# Fitting a helical minibinder to an MmcQ/YjbR family protein

The site on this MmcQ/YjbR family DNA-binding protein, from the Terrabacteria group, posed a problem of mixed chemistry. A binder had to cover proline, alanine, leucine and valine while accommodating the exposed backbone, glutamines, histidines and acidic side chains among them.

Target sequence: MSPSDRPSSPAVWARLRAICEALPGTTHKISHGELAWSVGEGRKARQFATTWDHHHDDRNGVLFAAPPGAQEQLVAGTPDHYFRPPYYGVRGWVGMYLDVADVDWDVVELHLGDAHQHTRG

Starting minibinder, 92 residues: MDDEELIEEAKELADELQELLDKLAKKSGYSKEKQVEIFFQRTLIRIILIVLKRLKKARKKKKLSKEQIKQLKKNKKEIIKAIKRFRRYLKQ

All structures and effects on binding were computed rather than measured. The binder's second helix lay across the target, from Pro67 and His118 past Leu74 to Thr78 and His81, while its third helix made polar contacts around the target's Gln73. Each round began from the best design so far, and only replacements that improved on it were kept.

## Round 1: F39V/R54Q

Modelled with the target, the F39V/R54Q variant seemed no different as a binder. Val39 only grazed the target's Gln117 and His118, and Gln54 kept target Thr78 but gave up the hydrogen bond to His81. Neither original side chain appeared essential.

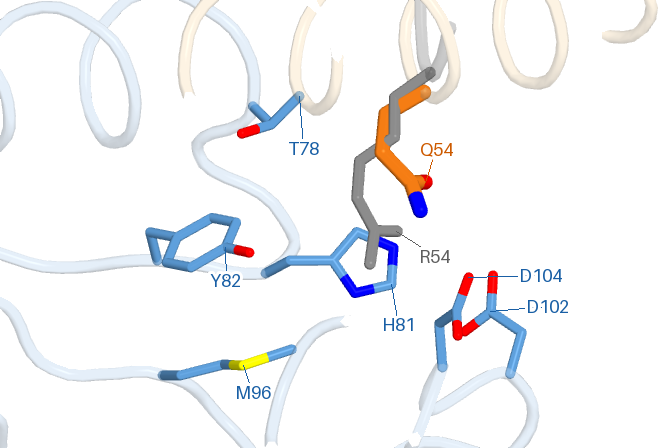
R54Q near target Thr78, His81 and Asp102, with the old side chain gray, the new one orange and target residues blue. These views use one predicted model apiece and draw its polar contacts as dashes; the text goes by what most predictions agree on, which may be fewer bonds.

## Round 2: T43Y/R46I

Engineered into the starting design, T43Y/R46I loosened predicted binding. Tyr43 reached the backbone of target Ala70 with a hydrogen bond, while Ile46 exchanged the salt bridge to target Asp114 for packing. The binder shifted and its Phe40 left the target's Pro68 and His118, perhaps to make room for the tyrosine.

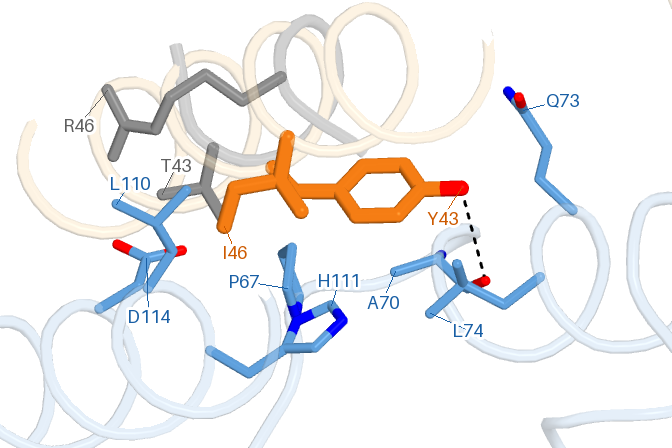
T43Y/R46I with target Pro67, Ala70, Leu110 and Asp114.

## Round 3: V51L/Q71F

With V51L/Q71F, the binder was predicted to grip far worse. The longer Leu51 kept target Leu74 but traded Gly77 for Gln73 and Thr78. Phe71 could not reproduce glutamine's hydrogen bond to the backbone of target Glu72, and binder Gln68 lost its bond to the Gly77 backbone. Either replacement could have been responsible.

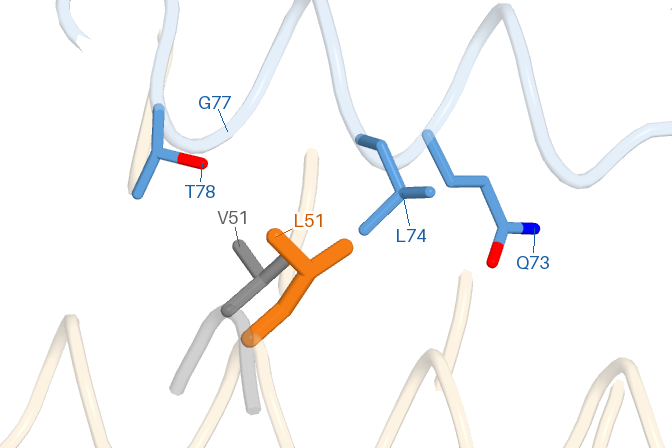
V51L among target Gln73, Leu74, Gly77 and Thr78.

## Round 4: L55W

The L55W variant showed improved predicted binding and became the best design so far. Leu55 had hardly reached target Gly77, whereas tryptophan lay against it and hydrogen-bonded to its backbone, as binder Gln68 had previously done. Glycine leaves its backbone accessible, which probably suited a flat ring carrying an NH donor. Binder Thr43 also gained contact with target His118.

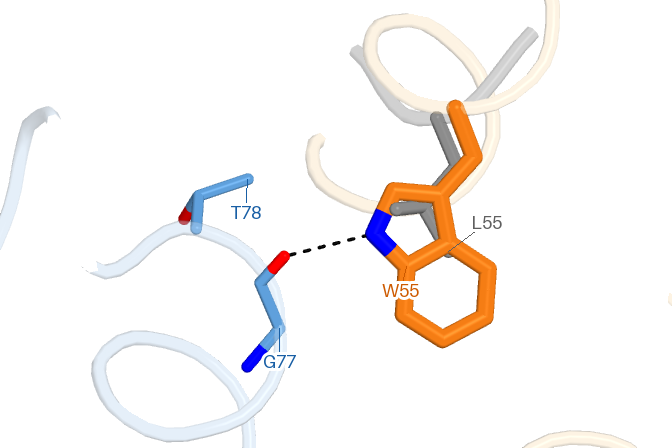
L55W beside target Gly77 and Thr78.

## Round 5: F40V/Q71E

Predicted affinity was severely compromised by F40V/Q71E. Phe40 had covered the target's Pro67, Pro68 and His118, but valine reached only Pro67. Glu71 still hydrogen-bonded to target Gln73, yet the salt bridge from binder Lys74 to target Glu72 disappeared. Lost packing and an extra acid near Glu72 were both plausible costs.

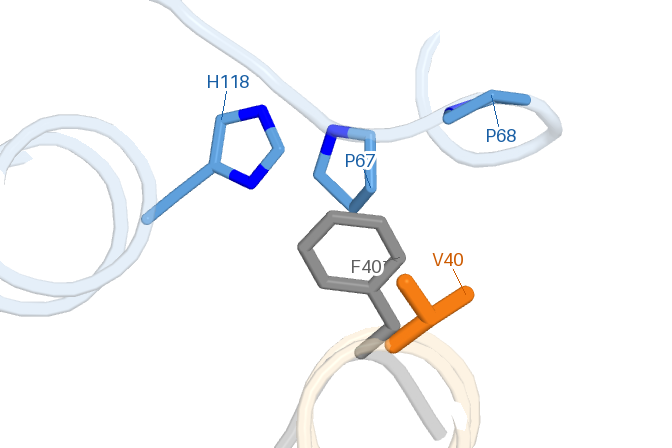
F40V with target Pro67, Pro68 and His118.

## Round 6: I48V/Q71Y

In the modelled complex, I48V/Q71Y looked like a weaker binder. The shorter Val48 nearly lost touch with target Gln73, although Tyr71 both packed and hydrogen-bonded there. Binder Val51 also came away from target Leu74. A new salt bridge from binder Arg54 to target Asp102 apparently did not compensate.

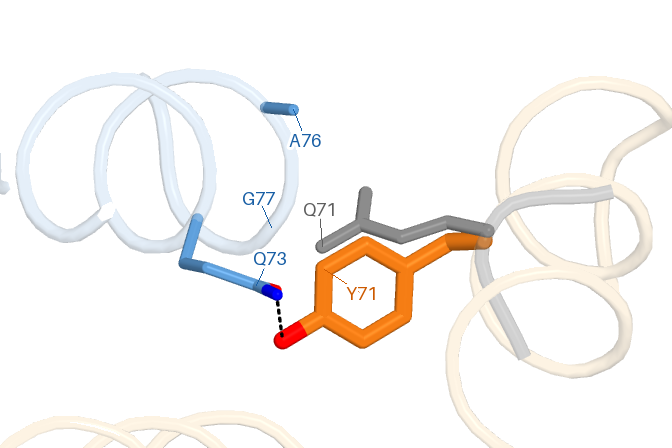
Q71Y near target Gln73, Ala76 and Gly77.

## Round 7: L44Q/K74Y

Introducing L44Q/K74Y greatly loosened predicted binding. Gln44 exchanged leucine's packing on target Gly69 for a hydrogen bond to the Pro68 backbone, which may not have repaid the cost of desolvating an amide. Tyr74 surrendered the salt bridge to target Glu72 and found no stable partner.

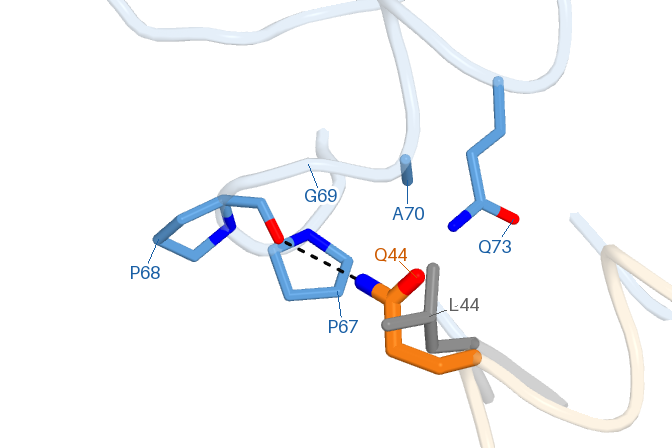
L44Q alongside target Pro68, Gly69 and Ala70.

## Round 8: F39Q/I47A

With F39Q/I47A, the modelled binder gripped better, and both replacements were carried forward. Gln39 stayed against target Gln117 but left His118. Ala47 still touched target Leu74, which binder Ile50 now reached as well. Trimming position 47 may have let the helix settle, though its effect was not isolated. The gain came despite binder Gln71 and Lys74 losing their hydrogen bond and salt bridge, respectively.

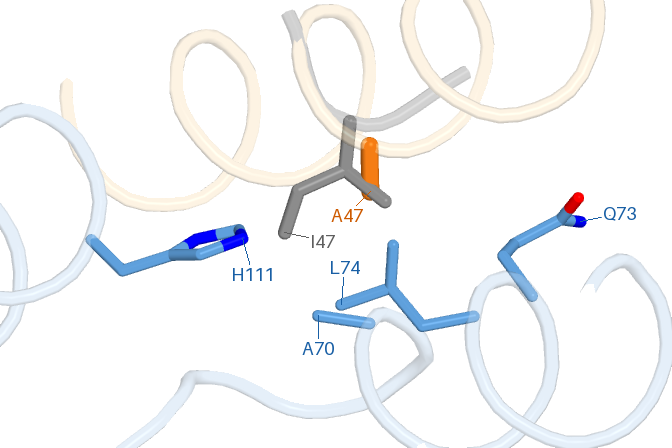
I47A facing target Ala70, Gln73, Leu74 and His111.

## Round 9: Q39I/F40L

The Q39I/F40L variant showed reduced computed binding. Ile39 rested on target Gln117 much as glutamine had, while Leu40 kept the target's Pro67 and His118 but lost Pro68. Binder Lys32 also lost a hydrogen bond to the backbone of target Gly121, and nothing new appeared to offset these losses.

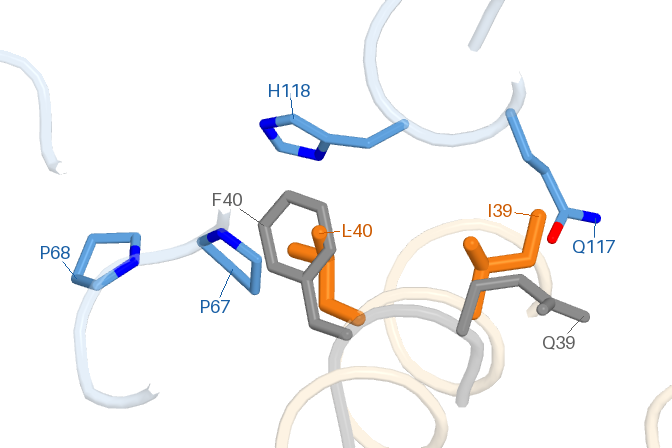
Q39I/F40L with target Pro67, Pro68, Gln117 and His118.

## Round 10: I50K/R54S

Expected affinity fell sharply with I50K/R54S. The binder could not be placed reliably on the target, so there were no new contacts to interpret. Ile50 had sat against the target's Leu74 and Val107, presumably a poor environment for a charged lysine, and serine lacked the reach and charge that Arg54 had offered target Asp102.

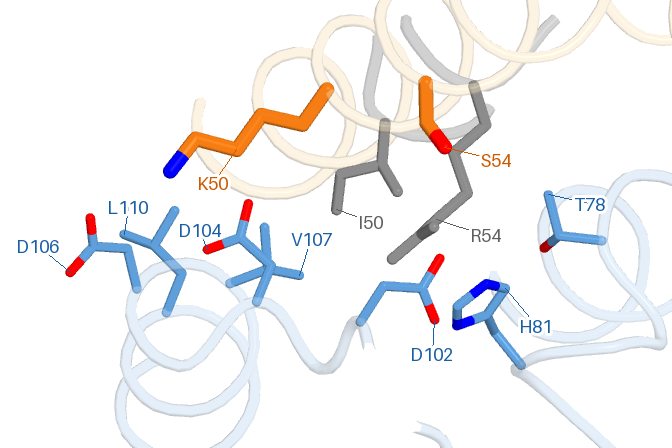
I50K/R54S with target Thr78, His81, Asp102 and Val107.

## Round 11: Q71F

Modelled as a single replacement, Q71F seemed to make a weaker binder. Gln71 by now only brushed target Gln73, and phenylalanine packed against it, while binder Lys53 gained a salt bridge to target Asp104. These contacts did not explain the decline, but the result suggested that Phe71 had contributed to the loss in round 3.

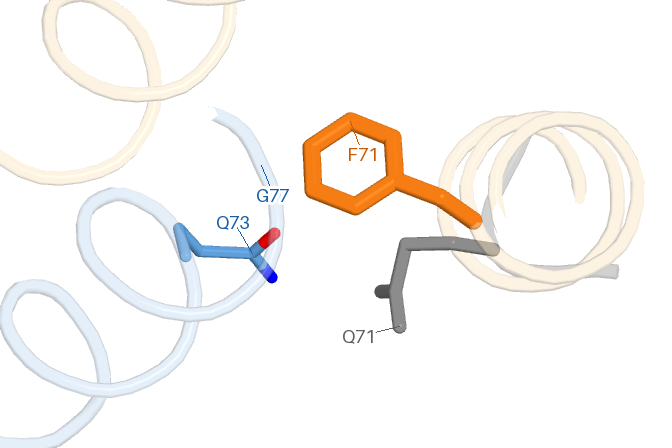
Q71F beside target Gln73 and Gly77.

## Round 12: Q39E/R54D

Built into the best design so far, Q39E/R54D preserved predicted binding and was not kept. Glu39 remained on target Gln117. Asp54 touched only target Thr78, abandoning arginine's hydrogen bond to His81 and salt bridge to Asp102. Those bonds may have been worth little, as often happens where water competes for them.

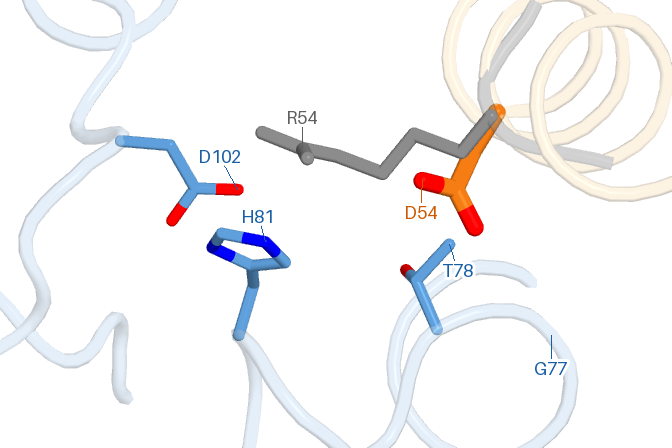
R54D near target Thr78, His81 and Asp102.

## Round 13: L44F

With L44F, the binder's computed grip worsened. Phenylalanine kept leucine's contact with target Gly69 and added Gln73, so lost contact was not the explanation. The rigid ring may simply have fitted this loop less comfortably than leucine.

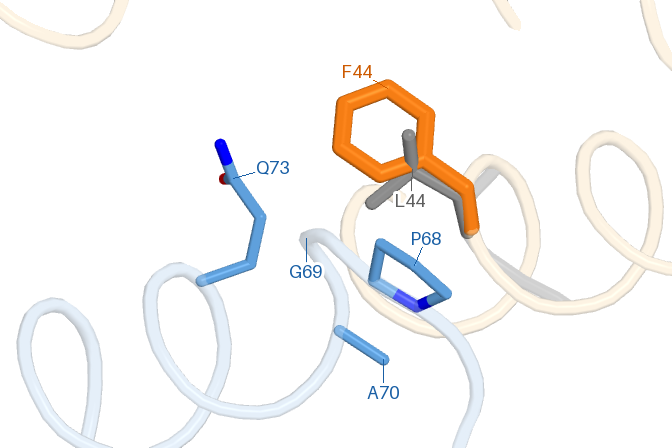
L44F with target Pro68, Gly69, Ala70 and Gln73.

## Round 14: R54W/N75T

The R54W/N75T variant showed reduced binding in the prediction. Trp54 lay on the target's Thr78, His81 and Asp102 without arginine's polar bonds, and Thr75 lost asparagine's hydrogen bond to target Gln73. The earlier tolerance at position 54 cast suspicion on N75T, although tryptophan's bulk could also have mattered.

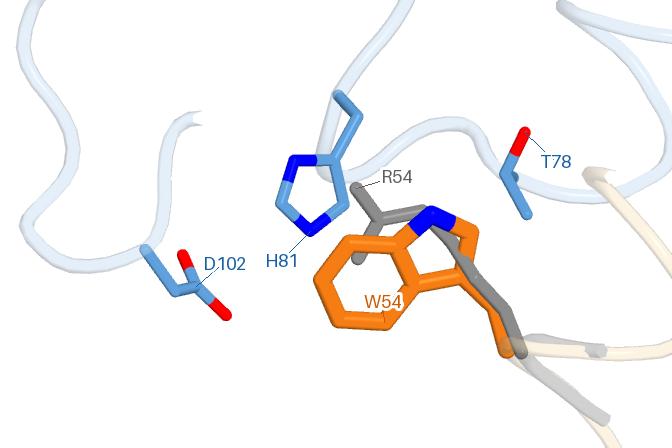
R54W beside target Thr78, His81 and Asp102.

## Round 15: R46F/I50V

Predicted affinity was essentially unaltered by R46F/I50V, and the pair was set aside. Phe46 lost the salt bridge to target Asp114 but spread over Val107, Leu110 and His111. Val50 retained the target's Leu74 and Val107 and added Tyr82. Nonpolar packing may have substituted for the ion pair, or the replacements may have offset each other.

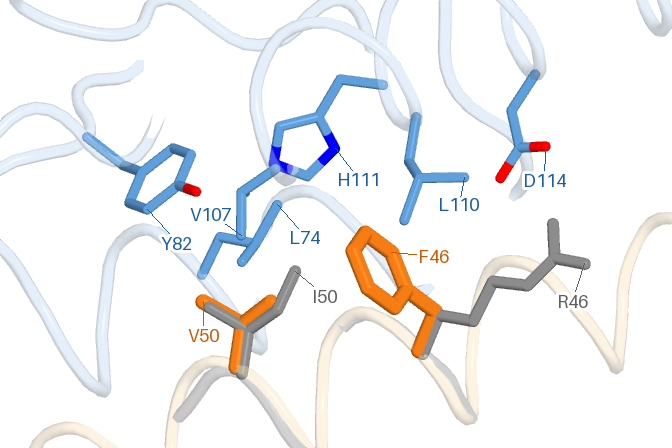
R46F/I50V among target Leu74, Tyr82, Val107, Leu110 and Asp114.

## Round 16: F40N/I50V

The modelled F40N/I50V variant appeared to be a stronger binder and became the best design so far. Asn40 stayed on target Pro67, let go of Pro68 and hydrogen-bonded to His118, something valine and leucine side chains could not do. Val50 held the target's Leu74 and Val107, and binder Lys53 gained a salt bridge to target Asp104. Neither replacement was tested alone, so the credit belonged to the pair.

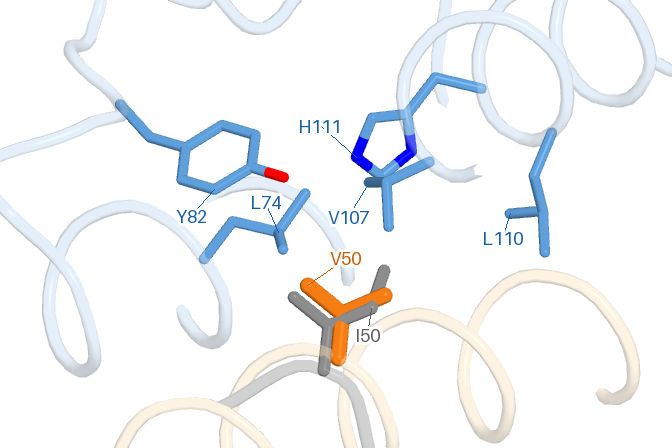
I50V with target Leu74, Tyr82, Val107 and Leu110.

## Round 17: Q39R

Added to the best design so far, Q39R left predicted binding about the same and was not adopted. Arg39 kept target Gln117 and hydrogen-bonded to the Gly121 backbone, while binder Asn40 lost its bond to target His118. Either one bond balanced the other, or neither counted for much.

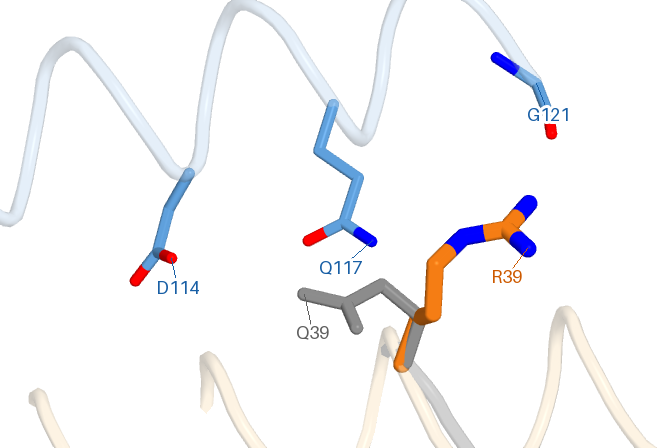
Q39R near target Asp114, Gln117 and Gly121.

## What this target wants from a binder

The best design overall came from round 16. It carried F39Q/F40N/I47A/I50V/L55W and was predicted to bind far better than the start, with a confidently modelled interface.

Final sequence: MDDEELIEEAKELADELQELLDKLAKKSGYSKEKQVEIQNQRTLIRAILVVLKRWKKARKKKKLSKEQIKQLKKNKKEIIKAIKRFRRYLKQ

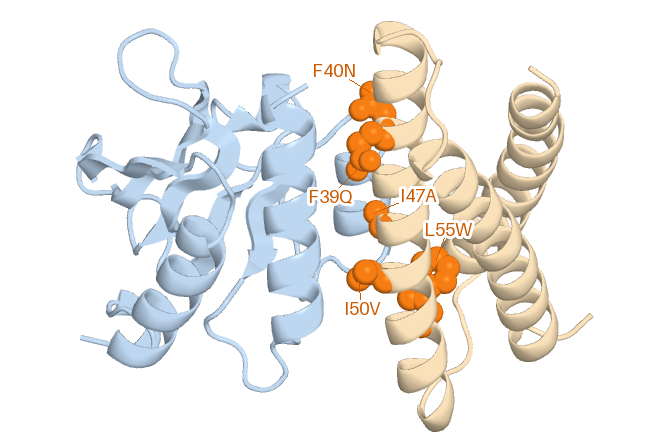
The final complex, with the target pale blue, the binder pale orange and side chains that differ from the start as orange spheres.

The predictions favored a second helix with modest nonpolar side chains along its middle. Binder Leu44, Ala47, Ile48, Val50 and Val51 covered the target's Gly69, Ala70, Gln73, Leu74 and Val107. The one clear reward for added bulk came at binder position 55, where tryptophan both covered and hydrogen-bonded to target Gly77.

Around that strip, the favored binder was polar, with Asn40 and Thr43 by target Pro67, Arg46 and Lys53 paired with target Asp114 and Asp104, and Asn75 bonded to target Gln73. Binder positions 39 and 54 accepted either charge, and position 46 accepted phenylalanine alongside Val50.

The predictions argued most directly against phenylalanine at binder positions 44 and 71. On the weaker evidence of paired replacements, they also favored avoiding lysine at 50, glutamine at 44, valine or leucine at 40, and larger side chains at 43 and 51.